Tuning a nanobody against a PIN domain nuclease

The surface covered by this nanobody was made of helices, the loops beside them and a few strand residues, with acidic side chains lying among hydrophobic ones. It belonged to a PIN domain nuclease from a toxin-antitoxin system.

Target sequence: MGATAYLIDSQALLFAMASPRSLSAKARRIISSMDETLYASAATAYELAYKFRKGKLPGLDKVFVGYEHHVRRVAPLTIPITSEHALTAASLDWHHGDPFDRLIAAQALIEGATVITSDAAMQGFEPLSTLW

Starting nanobody: EVQLVESGGGLVQAGGSLRLSCAASGFHIRYAEMGWYRQAPGKQRVVVASINNNGNTKYANSVKGRFTISRDNAKNTVYLQMNSLKPEDTAVYYCAREKGRYIEQEPSWGQGTQVTVSS

Predicted starting complex, target first:
Amino acid sequence: MGATAYLIDSQALLFAMASPRSLSAKARRIISSMDETLYASAATAYELAYKFRKGKLPGLDKVFVGYEHHVRRVAPLTIPITSEHALTAASLDWHHGDPFDRLIAAQALIEGATVITSDAAMQGFEPLSTLW
Amino acid sequence: EVQLVESGGGLVQAGGSLRLSCAASGFHIRYAEMGWYRQAPGKQRVVVASINNNGNTKYANSVKGRFTISRDNAKNTVYLQMNSLKPEDTAVYYCAREKGRYIEQEPSWGQGTQVTVSS
């Protein structure tokens, strides 16, 4: 039986890169495991880079100078955003309007991954498998 | 937890028909590629038919024209209509959730349902 695949959301990725003690014990265990495969989303790269350029992520300059390097240390593989992911995100029967969360959720649903997230909106979305 | 439960198998005479059902739980089939596989005694499990989330279907050459895969997203159920059955179609039939394109993990499987075609 196959291992669970994990997709880390944007906030959890920030915690992992800059503030690991903010992760839950379970999330920290998965992120540090050599046996677990952790993925990041290209949607997260856009979200975090955009917020950084707008001054909304103070003190994270070093992370964004070498973003891919830092992300790869946490999540070795980043999945792209496809038209299928984007169209699915737009049509989710979910009142949560955050486009980045909707993209990540759609990716997880299509790819069959569990989302590592502390976000209550994500945790409350019935079709989505989540972990914190 | 992902679960796939096949039903509809049985004993049928050559030339007959059966409709297999696969009830899914723990995920929504509308977002997944689903497939039917079969395993004859002493042989490897092989794909019979698949249907992706856009409704596109593919079939093994040995069943093309005789078998039809379909799905009902509202019931979270995948079907395999098997017509013009032959003794060589005798096998355990398995429903599967196929792995994703960008996240490499093994397919999820049901427990299977026996189809026996007598001559």

All structures and outcomes here were computed by a prediction model rather than measured, so real binding may differ. Numbering is sequential along each chain, with no antibody scheme. Each step was made on the best design so far, called the reference, and compared with it. Every mutation was in the nanobody.

The first step was I103->N in CDR3, where isoleucine lay against target Y39, I79 and E111. The mutation was predicted to be tolerated, and the reference stayed. Asparagine hydrogen bonded to the E111 backbone, and nanobody Y102 gained a backbone bond to Y39, perhaps offsetting the lost packing.

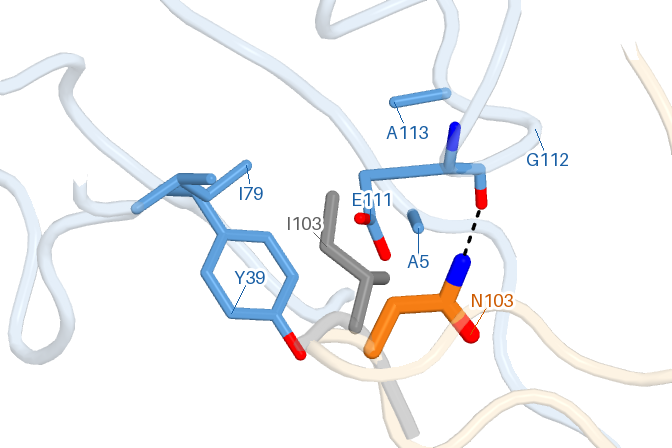
I103->N near target Y39, I79 and E111, with the old side chain gray, the new one orange and target residues blue. In every panel, a dashed line is a polar contact in that particular model; the discussion ignores those that don't recur across predictions.

Next, R101->H and I103->L changed the same isoleucine and an arginine whose backbone bonded to target E111. Predicted binding was weaker. The nanobody could not be placed reliably, so contacts offered no explanation.

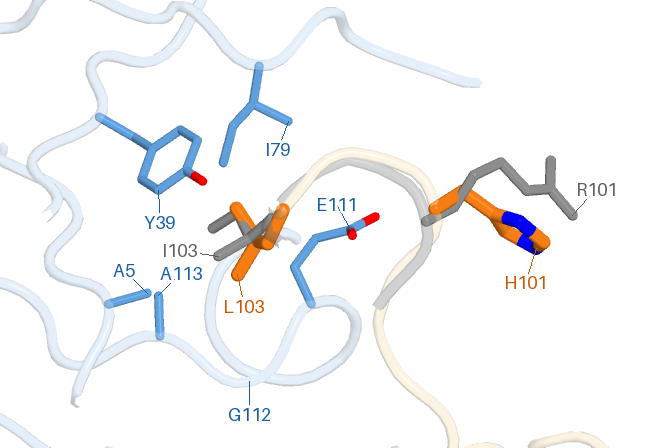
R101->H and I103->L near target Y39, I79 and E111.

I103->V trimmed one carbon from the side chain facing target Y39, I79 and E111. This was expected to help, and it became the reference. Valine packed against target A5, Y39 and E111, suggesting that a shorter branched hydrophobe sat more comfortably there.

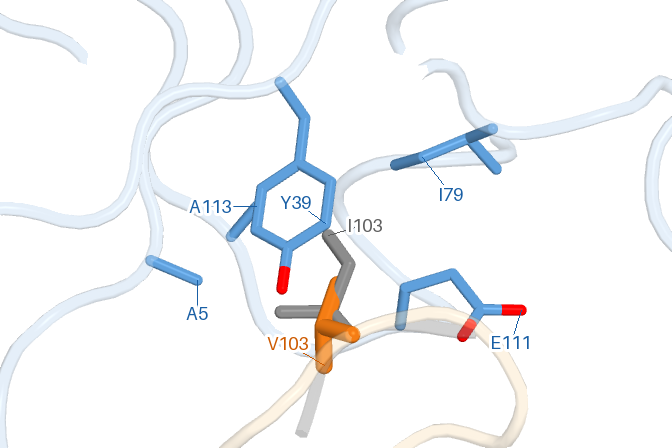
I103->V among target A5, Y39, I79 and E111.

R97->N replaced a CDR3 arginine bonded to the backbone of target L109, while V103->I restored isoleucine beside target A5, Y39 and E111. The pair was predicted to be very damaging, with no dependable pose. Isoleucine had already fared less well than valine, and asparagine was probably too short to reach L109.

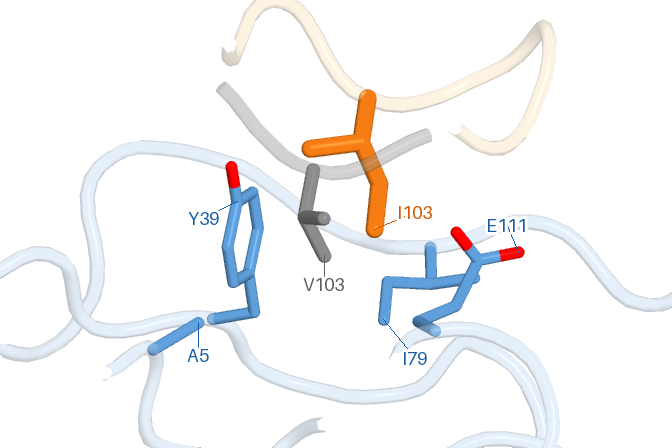
V103->I beside target A5, Y39, I79 and E111.

Y31->V and E104->L followed. The CDR1 tyrosine rested on target T88, L92 and L109, and the CDR3 glutamate bonded through its backbone to target Y39. This variant was expected to be a much weaker binder. Its placement was uncertain, but valine may have been unable to span the leucine patch as the ring had.

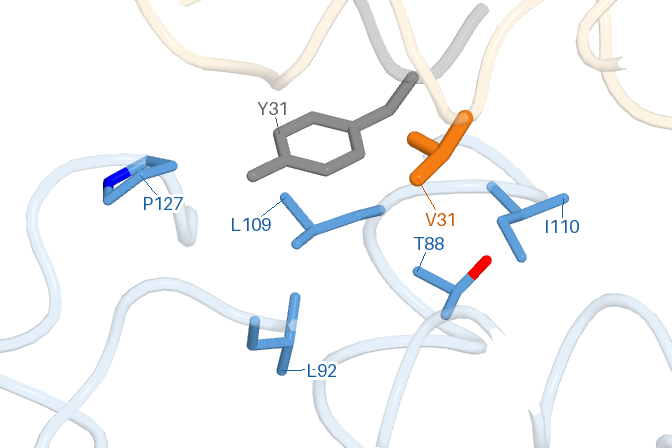
Y31->V facing target T88, L92 and L109.

Y31->D altered that same ring, and N53->H replaced a CDR2 asparagine hydrogen bonded to target E84. Together they were expected to hurt badly, and no clear binding mode emerged. A carboxylate against leucines would plausibly be costly, though the histidine may have contributed.

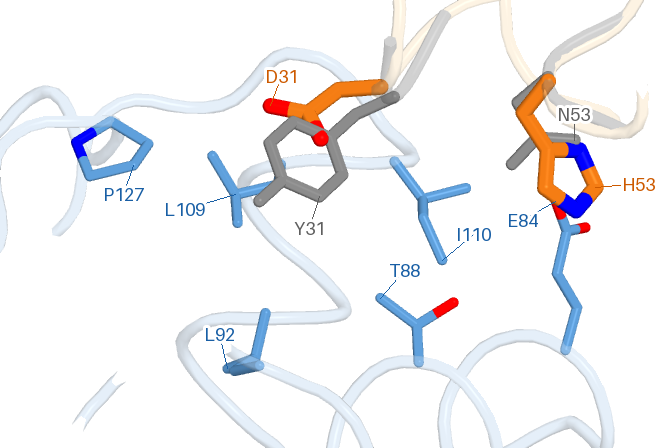
Y31->D and N53->H, laid onto the earlier pose, near target E84, T88, L92 and L109.

Y31->V with R97->N changed two residues that met target L109, one by packing and one by a hydrogen bond. Predicted binding was far weaker, again without a trustworthy pose. Both side chains became shorter and may have lost their reach, but neither mutation was tried alone.

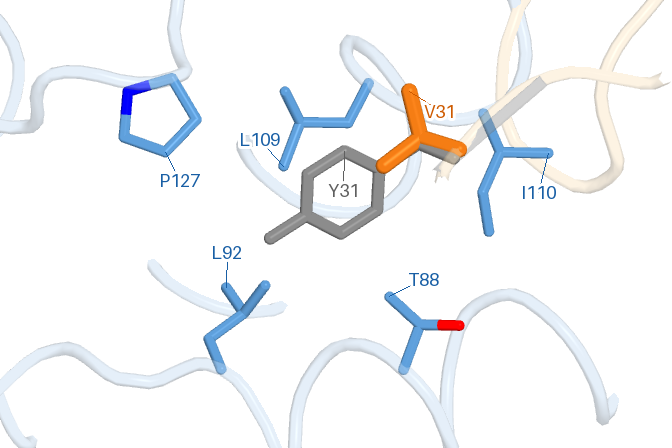
Y31->V, laid onto the earlier pose, near target T88, L92 and L109.

N53->S shortened the hydrogen bond partner of target E84. It was predicted to be harmless, though it was not kept. Serine bonded to E84 too, so its hydroxyl apparently stood in for the amide.

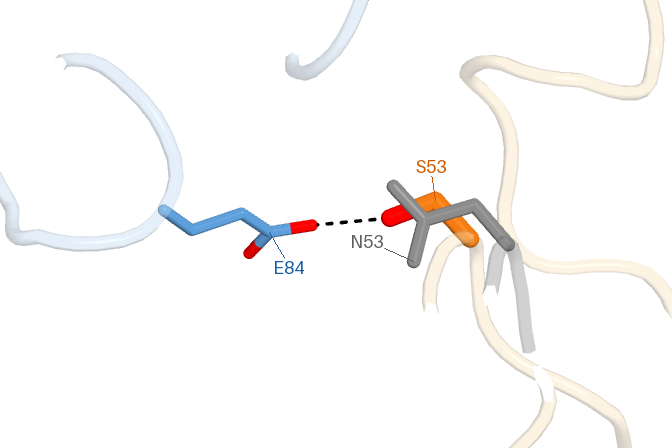
N53->S beside target E84.

R101->K and Q105->R came together in CDR3. The old arginine used its backbone to bond to target E111, while the glutamine by now only grazed target A3, T4, A5, E111 and G112. The pair was predicted to be advantageous and joined V103 in the reference. K101 kept the backbone bond, and R105 bonded to the E111 backbone and lay against G112. Nanobody V103 traded target A5 for I79 and gained a backbone bond to E111. A closer fit around E111 was the likely benefit, though the credit could not be divided.

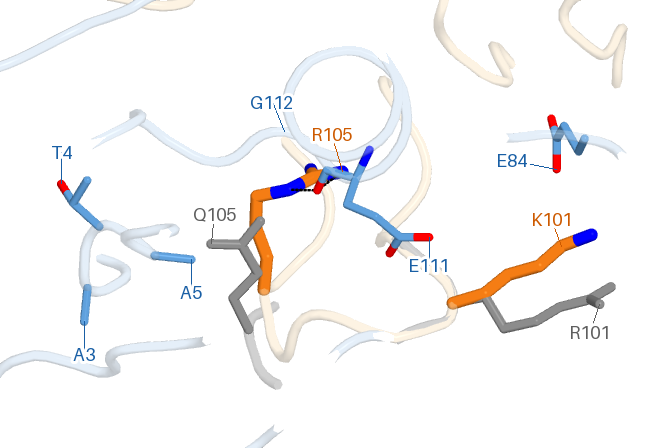
R101->K and Q105->R near target A5, E84, E111 and G112.

G100->A added a methyl to a CDR3 glycine that just brushed target E111, and V103->Y replaced the valine against target Y39, I79 and E111. The result was expected to be a far weaker binder and had no settled pose. Tyrosine may have overfilled the site, or alanine may have restricted the loop's backbone.

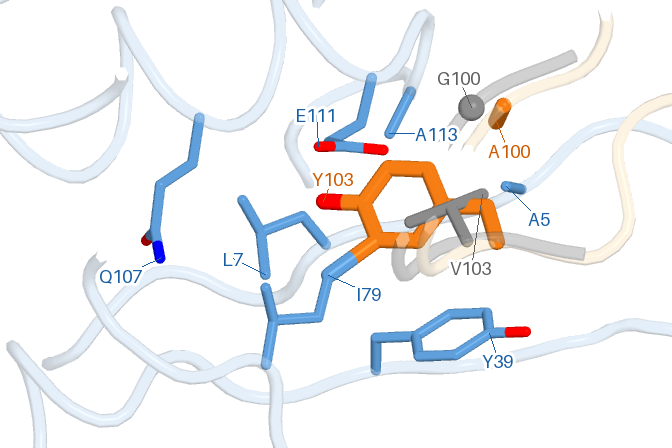
G100->A and V103->Y near target A5, Y39, I79 and E111.

Then came H28->W and Y102->L. The CDR1 histidine bonded to target E126 and touched P127, while the CDR3 tyrosine covered target I79, P80, T82, H85 and E111. These mutations were predicted to be very harmful. Tryptophan touched E126 and P127 without the hydrogen bond, leucine no longer reached T82 or H85, and nanobody V103 lost its backbone bond to E111. Either the missing polar bonds or the smaller footprint could have been responsible.

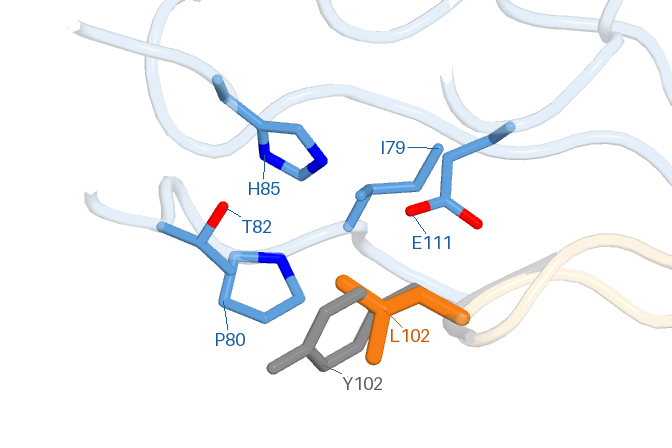
Y102->L against target I79, P80, T82, H85 and E111.

K101->R and E104->L swapped residues whose backbones bonded to target E111 and Y39, respectively. Predicted binding was weaker. Both bonds survived, so the contacts did not explain the loss.

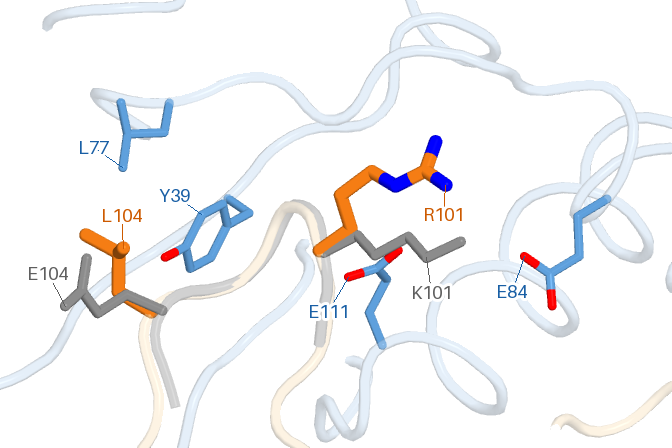
K101->R and E104->L near target Y39, L77, E84 and E111.

Y102->M and V103->S changed the neighbors that together covered target Y39, I79, P80, T82, H85 and E111. This was expected to hurt greatly. No reliable pose was found, but a flexible chain and a small polar group probably made poor substitutes for a broad ring and a compact hydrophobe.

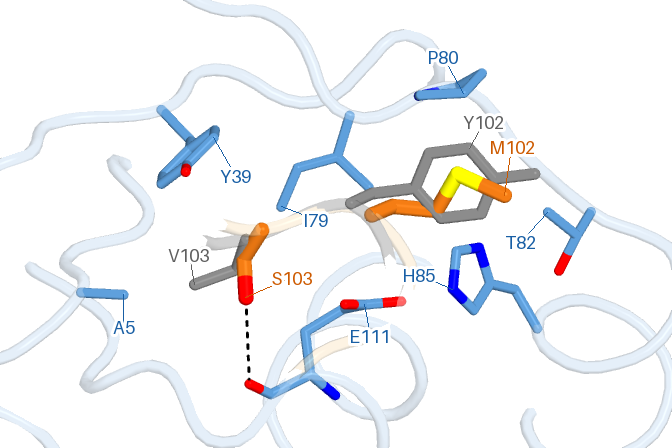
Y102->M and V103->S near target Y39, I79, P80, H85 and E111.

R97->T was paired with E104->R. In this reference the arginine only skimmed target L109 and G112, and the glutamate held its backbone bond to target Y39. Predicted binding was much weaker. T97 made no lasting target contact, while R104 kept the bond. R97 may have mattered more than its light contact implied, perhaps by supporting CDR3.

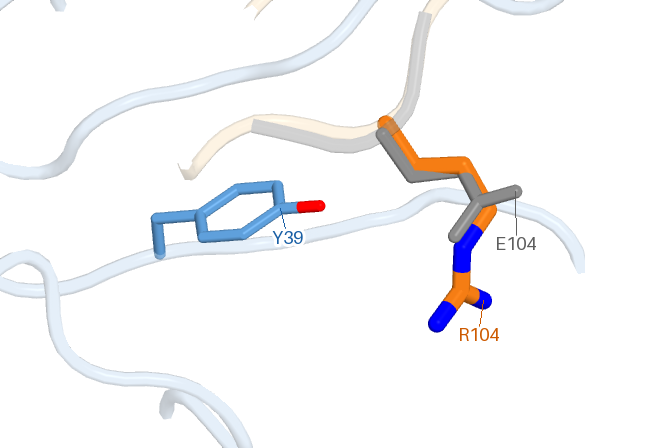
E104->R beside target Y39.

N53->K and R105->T replaced the partners of target E84 and of the target E111 backbone. The combination was predicted to be tolerated, leaving the reference unchanged. K53 lay against target E84 and I110, and T105 against target A5. Nanobody V103 also met A5 but lost I79 and its bond to E111. Lysine near an acid may have balanced the bonds lost in CDR3.

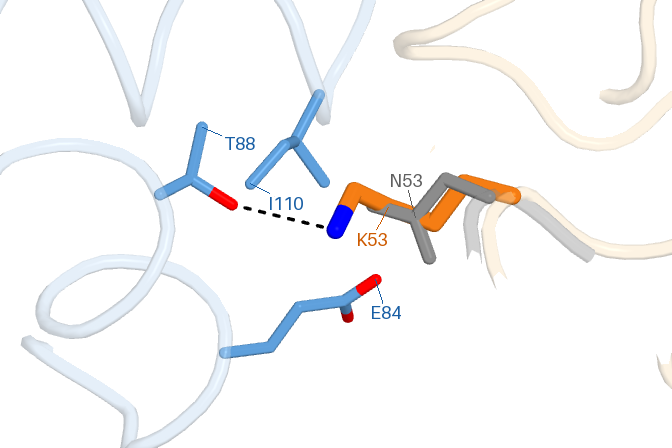
N53->K near target E84, T88 and I110.

H28->I and G100->L changed the histidine on target E126 and P127 and the glycine close to target E111. They were predicted to be severely damaging, and the pose was unresolved. Isoleucine's side chain could not hydrogen bond to E126, and leucine may have crowded the loop.

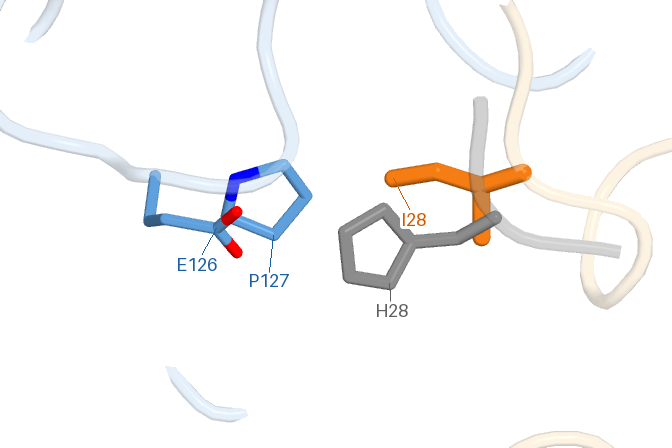
H28->I beside target E126 and P127.

N54->L changed a CDR2 asparagine with no stable target contact, alongside E104->R at the backbone link to target Y39. Predicted binding was stronger, and both entered the reference. L54 packed against target E84 and L87, and R104 kept the backbone bond. Nanobody Y31 also reached target P127, while nanobody N53 added packing on E84 and a bond to target T88. The wider CDR2 contact seemed the likeliest cause, though it was not isolated. Since R104 was acceptable here, R97->T became the main suspect in its earlier pairing.

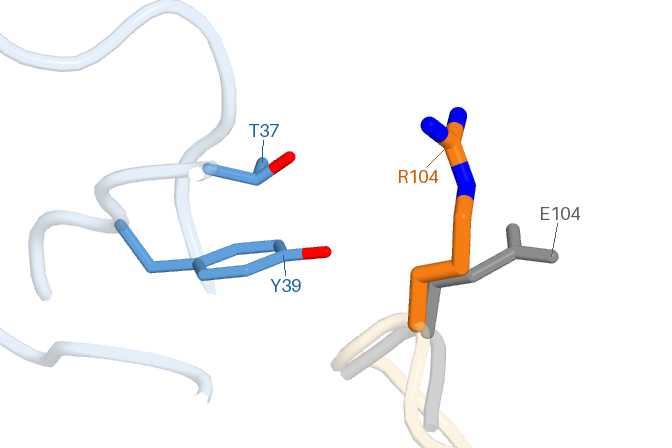
E104->R near target T37 and Y39.

G100->S and V103->G altered the glycine grazing target E111 and the valine now touching target A5, Y39, I79 and E111. This was expected to be a much weaker binder. Serine packed on E111 and bonded to its backbone, but G103 kept only a backbone bond, and nanobody R97, R104 and R105 lost their bonds to target L109, Y39 and E111. Removing valine's packing may have loosened the whole loop, although serine could have shared the blame.

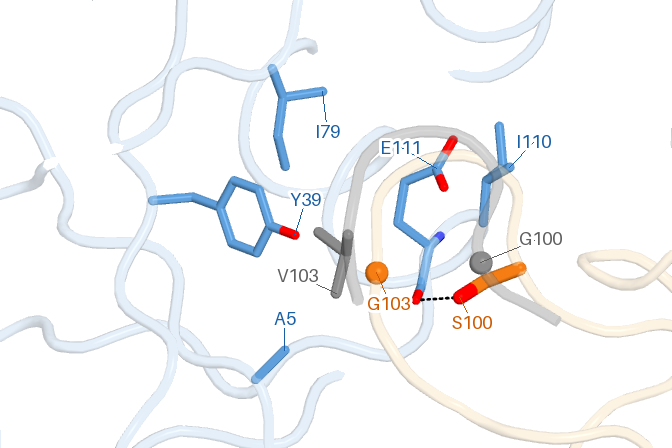
G100->S and V103->G near target A5, Y39, I79 and E111.

The best design overall carried N54->L, R101->K, I103->V, E104->R and Q105->R. Its predicted binding was far stronger than the starting nanobody's, with moderate confidence in the modelled interface.

Final nanobody: EVQLVESGGGLVQAGGSLRLSCAASGFHIRYAEMGWYRQAPGKQRVVVASINNLGNTKYANSVKGRFTISRDNAKNTVYLQMNSLKPEDTAVYYCAREKGKYVRREPSWGQGTQVTVSS

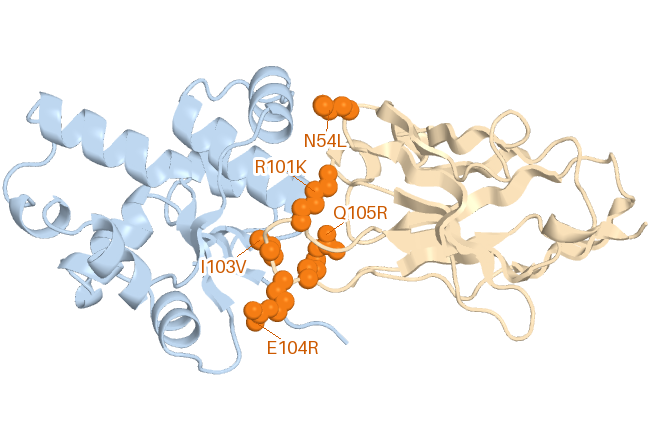
The final complex, with the target pale blue, the nanobody pale orange and side chains that differ from the start as orange spheres.

For this target, the predictions favored a CDR3 held by backbone bonds to target E111 and Y39, with an aromatic ring at nanobody position 102 and a compact valine at 103. Basic side chains surrounded that core: R97 and R105 reached the target backbone, and K101 formed a salt bridge with target E84 in the final model. In CDR1, the favored design kept H28 on target E126 and Y31 across the leucine patch. In CDR2, it offered E84 a hydrogen bond donor at 53, where serine also served, and a hydrophobe at 54 against target L87.

The predictions disfavored designs that shrank either of those tyrosines, shortened R97, replaced H28 or G100, or put tyrosine, serine or glycine at nanobody position 103. All of those warnings came from paired mutations, so they were less certain for any one position than the preference for valine over isoleucine.